# A nanobody against an Algibacter DUF3857 domain-containing protein

## The starting interface

The starting design was a 126-residue nanobody directed at a DUF3857 domain-containing protein from Algibacter. All structures and effects on binding described here were computed, and none was tested experimentally.

Target sequence: MKLTSLLLTLCFSLTVFAQDYHFGKVSKEELQEKFNPLDSSASATYLYKYRKSFYEYVEPSGFRLVTEVHERIKIYNQEGFDYATKTNRLSTSGGSDEEIRNLKAYTYHLVNGKVEETKLSKDGIFKTELSKYTNEYKFTMPDIKPGCIVEYKYRVNSPIYI

Starting nanobody: QVQLQESGGGLVMTGGSLRLSCAVSGRTYSVLYIAWFRQAPGKEREFVSGMNWPKGKTYSADSVKDRFTISRDKTKNTVYLQMNSLKPEDTAVYYCAASFSAGAKDRYPPSYYYYWGQGTQVTVSS

Here is the predicted structure of the unmutated complex.
Amino acid sequence: MKLTSLLLTLCFSLTVFAQDYHFGKVSKEELQEKFNPLDSSASATYLYKYRKSFYEYVEPSGFRLVTEVHERIKIYNQEGFDYATKTNRLSTSGGSDEEIRNLKAYTYHLVNGKVEETKLSKDGIFKTELSKYTNEYKFTMPDIKPGCIVEYKYRVNSPIYI
Amino acid sequence: QVQLQESGGGLVMTGGSLRLSCAVSGRTYSVLYIAWFRQAPGKEREFVSGMNWPKGKTYSADSVKDRFTISRDKTKNTVYLQMNSLKPEDTAVYYCAASFSAGAKDRYPPSYYYYWGQGTQVTVSS
Repeated sequence: MKLTSLLLTLCFSLTVFAQDYHFGKVSKEELQEKFNPLDSSASATYLYKYRKSFYEYVEPSGFRLVTEVHERIKIYNQEGFDYATKTNRLSTSGGSDEEIRNLKAYTYHLVNGKVEETKLSKDGIFKTELSKYTNEYKFTMPDIKPGCIVEYKYRVNSPIYI
Repeated sequence: QVQLQESGGGLVMTGGSLRLSCAVSGRTYSVLYIAWFRQAPGKEREFVSGMNWPKGKTYSADSVKDRFTISRDKTKNTVYLQMNSLKPEDTAVYYCAASFSAGAKDRYPPSYYYYWGQGTQVTVSS
């Protein structure tokens, strides 16, 4: 029984370390964390930061470049609040514009021992023309407080010029 | 950090006008709301007038909406409160406040504002 007991302990330890960063699955433990153990002075920490680019065929436009973004950020204090605002500069060109699509964004809090969420609404999304070649797409996460987690994912669709 | 500096307070007679200024400096990139609050002696801090900073849309408490006007100069990063037809009940310390995010349902409580100026006294005499 000792060998089987050791293997179970090892498997249990390995499963604890293999945390899954599926979108929206924010844990109580992540919200309870008071500081970054690798840098106790950090005002915010990227718990997950993912970016992937690939080509996609879409009728009738043909191929486009798609960039998927998923970030989960722990904000420890007020100095970290700037991390709750994301800005993307999108190129524009004669009817062929970069676009942000499929934006999903939530702010998470621990309230009375429960994980609660606040969804980003249109009031926090800003689209501004910076020039005839550049648009700004900015979103500001809702309901930020010290200790919250913000999480968002979206794709950037970039047309390909031939 | 965002820093807020109020100015323009003072003594004014009933029926008079006063213009408050709020200079906003520091890391203003993420500012969503800028608002004026006031606090009379022995009372809670109350919302007066505010603005969605990037969009310029304004909102005011019903008690002042026909007398007070909030405006901005984005080139100076300054917000103004024009106060007309002042009454003795408008006597208070006026605070400028900023928030990086809207609350889920409400942007009027002081608890949604994490950045505050030092305040400027407005006194309306009879």

Residues are numbered sequentially along each chain, without an antibody numbering scheme.

All three binding loops met the target. In CDR1, Arg27 and Ser30 lay against the target's Asp82, while Tyr29 reached the strand residues Thr85, Thr87 and Lys138. Leu32, together with Pro54 and Lys55 of CDR2, gathered around the target's Phe126. In CDR3, Phe100, Tyr114 and Tyr115 covered the target helix bearing Gln78 and Phe81, and Ser101 hydrogen-bonded to an adjacent target loop.

Each mutant was built on the current lead, the best design up to that point, which was initially this one.

## Around Phe126 and the helix

The first mutant combined Pro54Trp and Lys55Met, replacing two CDR2 residues that rested on the target's Phe126. The change was predicted to hurt binding. The mutant could not be placed reliably on the target, so its contacts were unknown. Losing proline's backbone constraint, adding bulk or removing a positive charge could each have contributed.

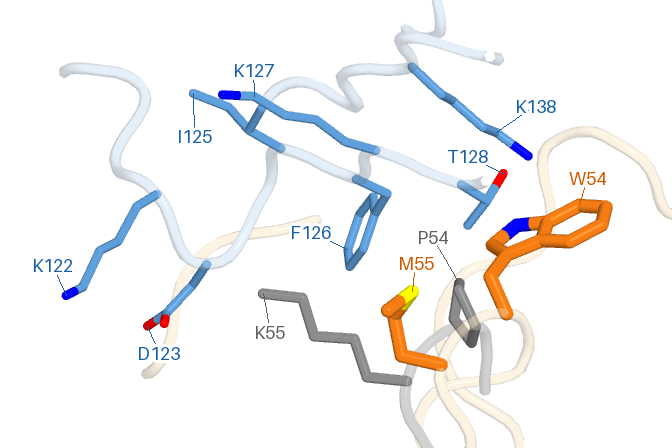
Pro54Trp and Lys55Met are shown near target Lys122, Asp123, Ile125 and Phe126, with old side chains gray, new ones orange and target residues blue. Here and below, any dashes link polar atoms that lie close in one sampled model; the text follows the consensus of the predictions, so the two can differ.

Ser101Thr and Tyr114Trp came next. The binder's Ser101 had hydrogen-bonded to the backbone of target Asp143 and Ile144, while Tyr114 lay against Gln78, Phe81 and Pro146 and bonded to Gln78 through its own backbone. In silico, affinity declined relative to the current lead. No trustworthy binding position emerged. Both replacements were larger, so crowding at either site was a possible cause.

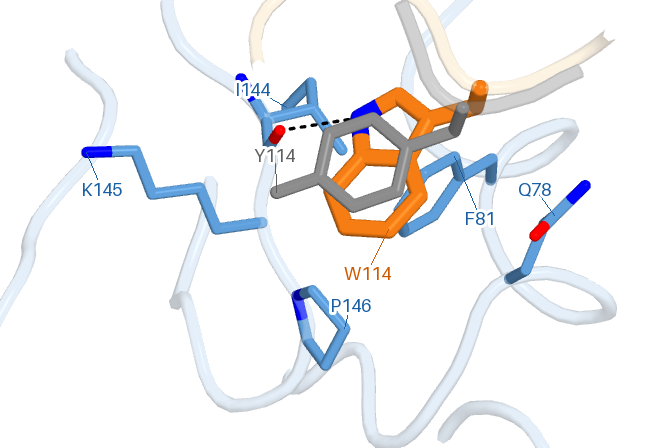
Tyr114Trp is shown with target Gln78, Phe81 and Pro146.

Ser30Leu was paired with Ala102Lys. The binder's Ser30 had hydrogen-bonded to target Asp82 and Thr85, whereas Ala102 only grazed Pro142 and Asp143. This mutant was expected to bind less avidly than the current lead. Its placement was also uncertain, leaving it unclear whether the branched leucine or the long, charged lysine was responsible.

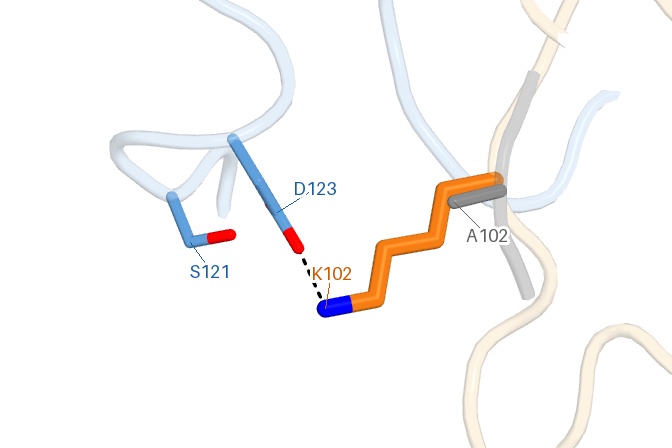
Ala102Lys is shown with target Ser121 and Asp123.

Ser30Ala and Asn52His removed that same serine hydroxyl and replaced a CDR2 asparagine that brushed target Asp123 and Phe126. In predicted binding, the pair roughly matched the current lead and was not kept. Ala30 made only faint contact with Asp82 and Thr85, and the binder's Phe100 lost Asp82. His52, however, bonded to the Asp123 backbone and leaned on Phe126. Gains at one site may have offset losses at the other.

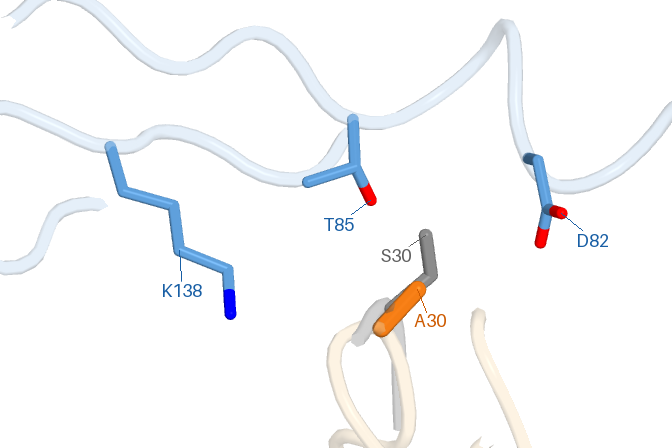
Ser30Ala is shown with target Asp82, Thr85 and Lys138.

Tyr114Trp returned, this time with Tyr115Phe. Both binder tyrosines had covered target Gln78 and Phe81, and Tyr115 also hydrogen-bonded to the Gln78 backbone. The change was computed to weaken binding, and the complex could not be modeled with confidence. Tryptophan at 114 had now appeared in two poorer mutants, which made it suspect, although it was never tried alone.

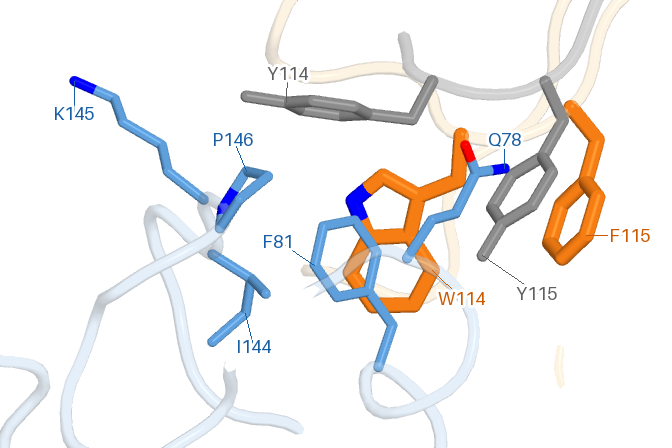
Tyr114Trp and Tyr115Phe are shown with target Gln78, Phe81 and Pro146.

## Beside Phe81, Asp82 and Thr85

Ser30Tyr, on its own, put a large aromatic residue in place of the serine bonded to target Asp82 and Thr85. Modeled affinity improved greatly, and this mutant became the current lead. Tyr30 lay across both target residues without keeping the serine's hydrogen bonds. Elsewhere, the binder's Asn52 bonded to the backbone of target Asp123 and Arg107 formed a salt bridge with its side chain, while Phe100 lost Asp82 and Tyr115 lost its bond to Gln78. The broad ring probably covered this surface better, and the distant changes suggested that the whole nanobody had settled slightly differently.

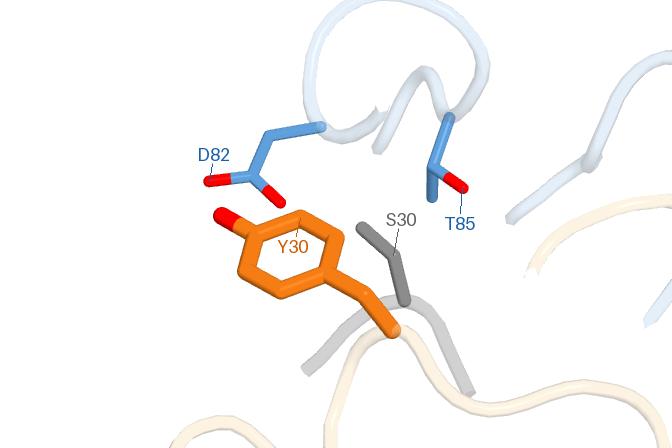
Ser30Tyr is shown with target Asp82 and Thr85.

Phe100Tyr added a hydroxyl to the CDR3 ring that sat against target Phe81. The mutant was expected to bind less tightly than the current lead. Tyr100 still met Phe81, and Ser101 gained contact with target Asp143. However, the binder's Leu32 and Ala102 both lost Thr140, and Asn52 lost its bond to Asp123. The hydroxyl found no hydrogen-bond partner on the target, and making room for it may have displaced the neighboring loops.

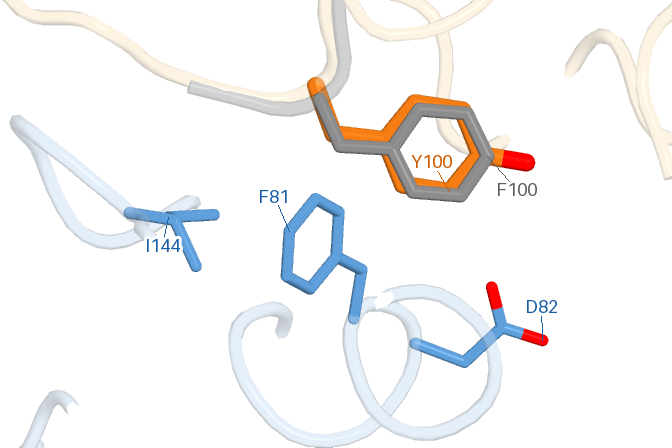
Phe100Tyr is shown with target Phe81, Asp82 and Ile144.

Tyr30Ile exchanged the ring covering target Asp82 and Thr85 for a branched aliphatic side chain. By prediction, it fell far short of the current lead and had no dependable position on the target. Hydrophobicity alone was evidently not enough. Isoleucine branches close to the backbone and probably could not reproduce tyrosine's flat face or reach.

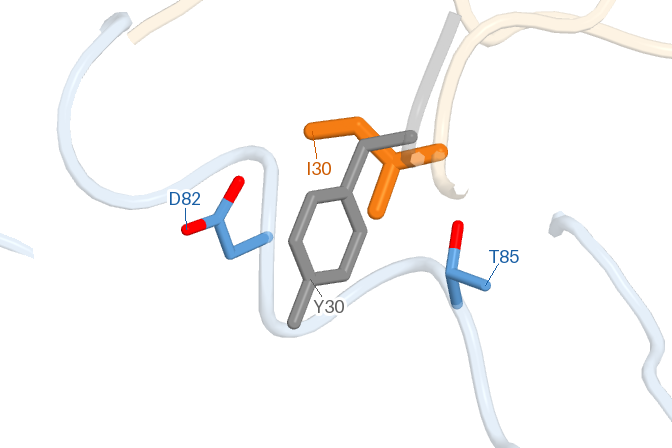
Tyr30Ile is shown with target Asp82 and Thr85.

## The Met141 loop and the neighboring strands

Ala102Tyr enlarged a CDR3 residue that, in the current lead, touched target Thr140 and shared a backbone hydrogen bond with Met141. The change was predicted to hurt binding. Tyr102 bonded to target Ser121, contacted Gly124 and Pro142, and paired its backbone with Asp143, while Ser101 bonded to Met141. The binder's Asp106 and Tyr112 lost contact with Asp143, although this also relieved a close approach of two negative charges. The new contacts looked attractive, but the ring probably earned them by shifting CDR3 out of a better arrangement.

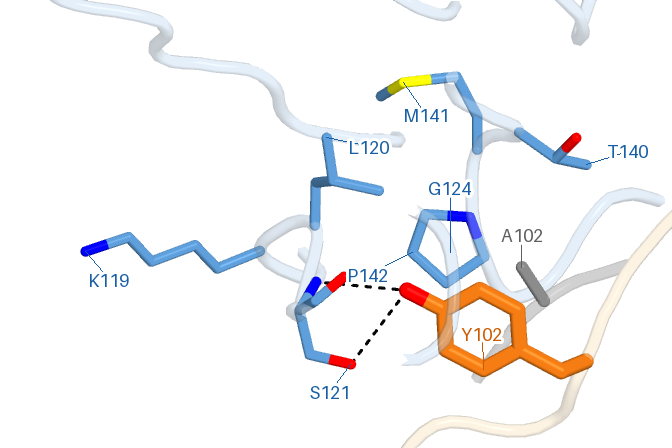
Ala102Tyr is shown with target Ser121, Gly124, Thr140, Met141 and Pro142.

Ala102Phe altered the same alanine and came with Tyr33His, at a CDR1 position that lightly touched target Asp123. In silico, affinity dropped far below that of the current lead. His33 had no consistent partner, and Phe102 lay against Asp123. Ser101 again bonded to Met141 and Asp106 again left Asp143, but now the Arg107 salt bridge to Asp123 was lost too. A nonpolar ring may have obstructed that aspartate, though His33 could have shared the blame.

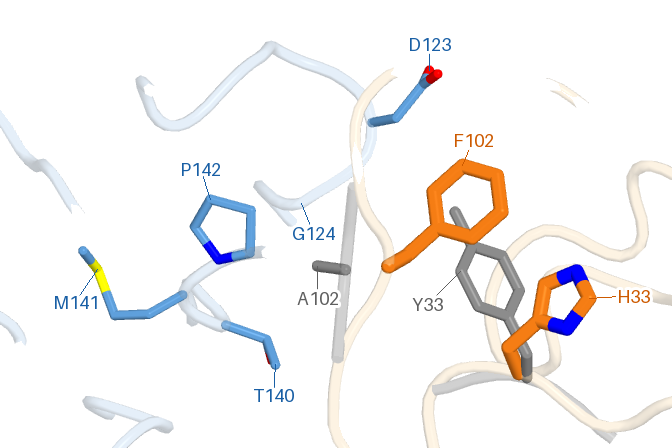
Ala102Phe and Tyr33His are shown with target Asp123, Gly124, Thr140, Met141 and Pro142.

Tyr29Val replaced a CDR1 residue that hydrogen-bonded to target Thr87 and Glu136, rested on Glu136 and Lys138, and bonded to Lys138 through its backbone. The mutant was expected to bind far less avidly than the current lead, and the modeling could not settle how it sat. Valine lacks both the ring and the hydroxyl, so this single mutation probably removed an anchor on the target's strands.

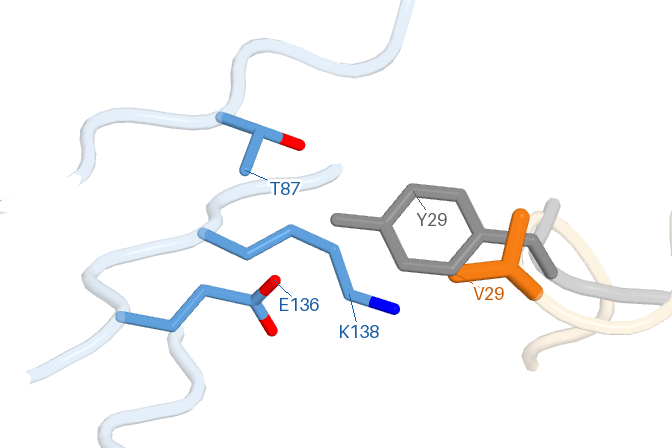
Tyr29Val is shown with target Thr87, Glu136 and Lys138.

Tyr30Phe and Phe100His changed the binder rings facing target Asp82 and Thr85, and Phe81, respectively. Together they ranked far below the current lead in predicted binding. Phe30 kept Asp82 but lost Thr85, while His100 stayed against Phe81 and gained a bond to its backbone. Reduced coverage at 30 or a more polar ring at 100 might have mattered, but these modest contact changes did not explain so large a drop.

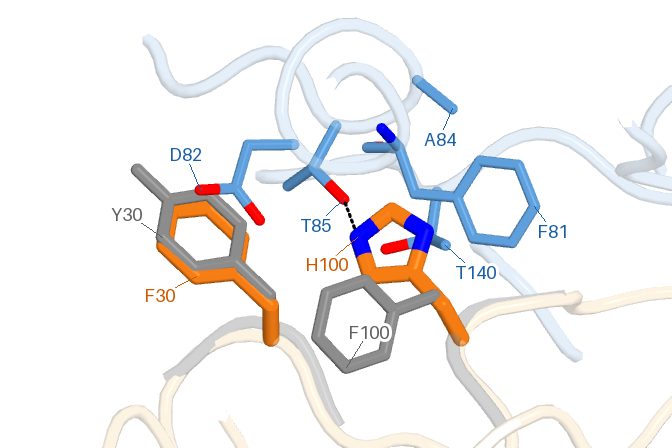
Phe100His and Tyr30Phe are shown with target Phe81, Asp82 and Thr85.

## Around Asp123 and Asp143

Leu32Val shortened a binder side chain lying against target Phe126 and Thr140, and Ala104Asn enlarged one that just reached Asp123. The pair was predicted to help binding and became the current lead. Val32 kept both contacts, and Asn104 only skimmed target Ser121 and Asp123. The binder's Gly103 gained a backbone bond to Ser121, and Tyr112 bonded to the Asp143 backbone, which Ser101 and Asp106 released. A closer fit at 32 or less repulsion between Asp106 and Asp143 may have helped, but neither mutation could be credited separately.

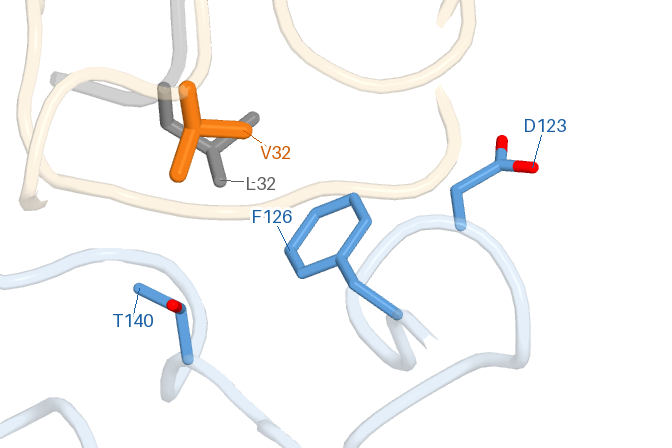
Leu32Val is shown with target Asp123, Phe126 and Thr140.

Tyr59Glu and Tyr112Phe followed. The binder's Tyr59 had slight contact with target Asp123, while Tyr112 rested on Asp143 and bonded to its backbone. Computed affinity improved over the current lead, and both mutations were carried forward. Neither new residue held a stable target contact, and the binder's Gln1 lost a bond to the backbone of target Glu79. The contacts did not explain the gain.

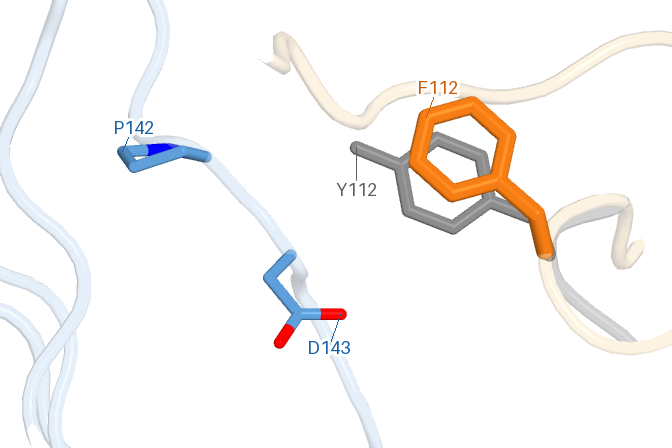
Tyr112Phe is shown with target Pro142 and Asp143.

Asn104Ala restored the original residue where asparagine had skimmed target Ser121 and Asp123. This mutant was expected to bind more avidly and became the current lead. Ala104 and Ala102 both settled against target Pro142, while Gly103 gave up its bond to Ser121. A small methyl group probably let the loop approach the proline ring more closely. In hindsight, Leu32Val looked the likelier source of the earlier gain.

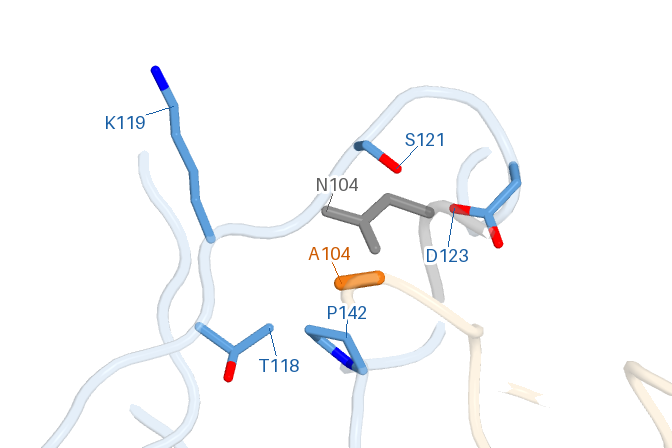
Asn104Ala is shown with target Ser121, Asp123 and Pro142.

Tyr30Gly and Tyr33Glu replaced the ring over target Asp82 and Thr85 and a tyrosine that by now hydrogen-bonded to Asp123. Predicted binding fell far behind the current lead, and no credible arrangement of the complex was found. Glycine offered no side chain for coverage, and glutamate would have brought negative charge near an aspartate. Either could have been costly.

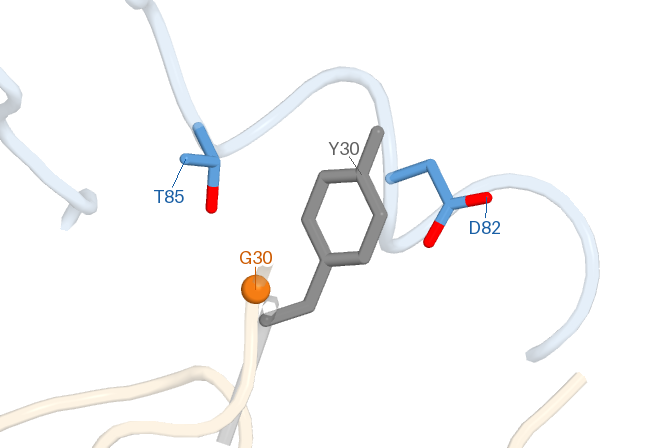
Tyr30Gly is shown with target Asp82 and Thr85.

## The resulting design

The best design carried Ser30Tyr, Leu32Val, Tyr59Glu and Tyr112Phe, with position 104 back at alanine. Its predicted binding was far better than that of the starting design, and its interface was modeled with confidence.

Final nanobody: QVQLQESGGGLVMTGGSLRLSCAVSGRTYYVVYIAWFRQAPGKEREFVSGMNWPKGKTESADSVKDRFTISRDKTKNTVYLQMNSLKPEDTAVYYCAASFSAGAKDRYPPSFYYYWGQGTQVTVSS

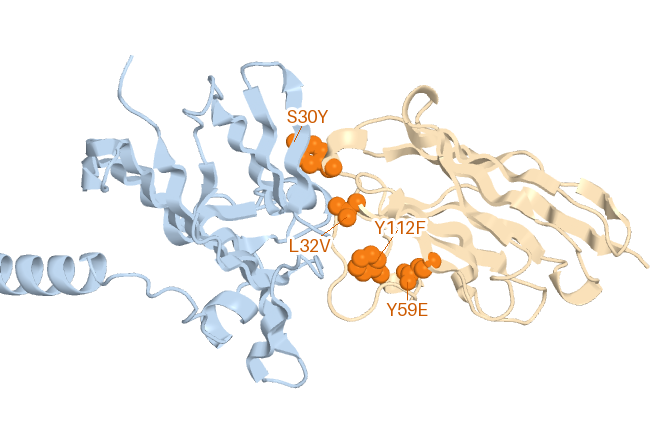
The whole final complex is shown with the target pale blue, the binder pale orange and side chains that differ from the start as orange spheres.

## What this target wants from a binder

The predictions most clearly favored two CDR1 tyrosines: Tyr29, with its ring and hydroxyl engaging target Thr87, Glu136 and Lys138, and Tyr30, spread across Asp82 and Thr85. Beside the target's Phe81, they preferred phenylalanine at binder position 100 to tyrosine. The best design also kept Tyr114 and Tyr115 on that helix and Arg27 in a salt bridge with Asp82.

Along the target loop from Met141 to Ile144, the predictions favored small CDR3 residues, with Ser101 and Ala102 bonding to the backbone and Ala102 and Ala104 fitting against Pro142. The target's Phe126 was covered by Val32, Pro54 and Lys55, and Asp123 was met by hydrogen bonds from Tyr33, Asn52 and Gly103. Glu59 and Phe112 were favored as a pair, for no evident reason.

The models argued against valine at 29, isoleucine at 30, an added hydroxyl at 100, bulk at 102 and asparagine at 104. Tryptophan at 114 and replacements at 33, 54 and 55 also fared poorly, though only in combinations. Overall, the predictions favored broad rings on the helix and strands and small residues against the loop, even when an alternative offered a new hydrogen bond.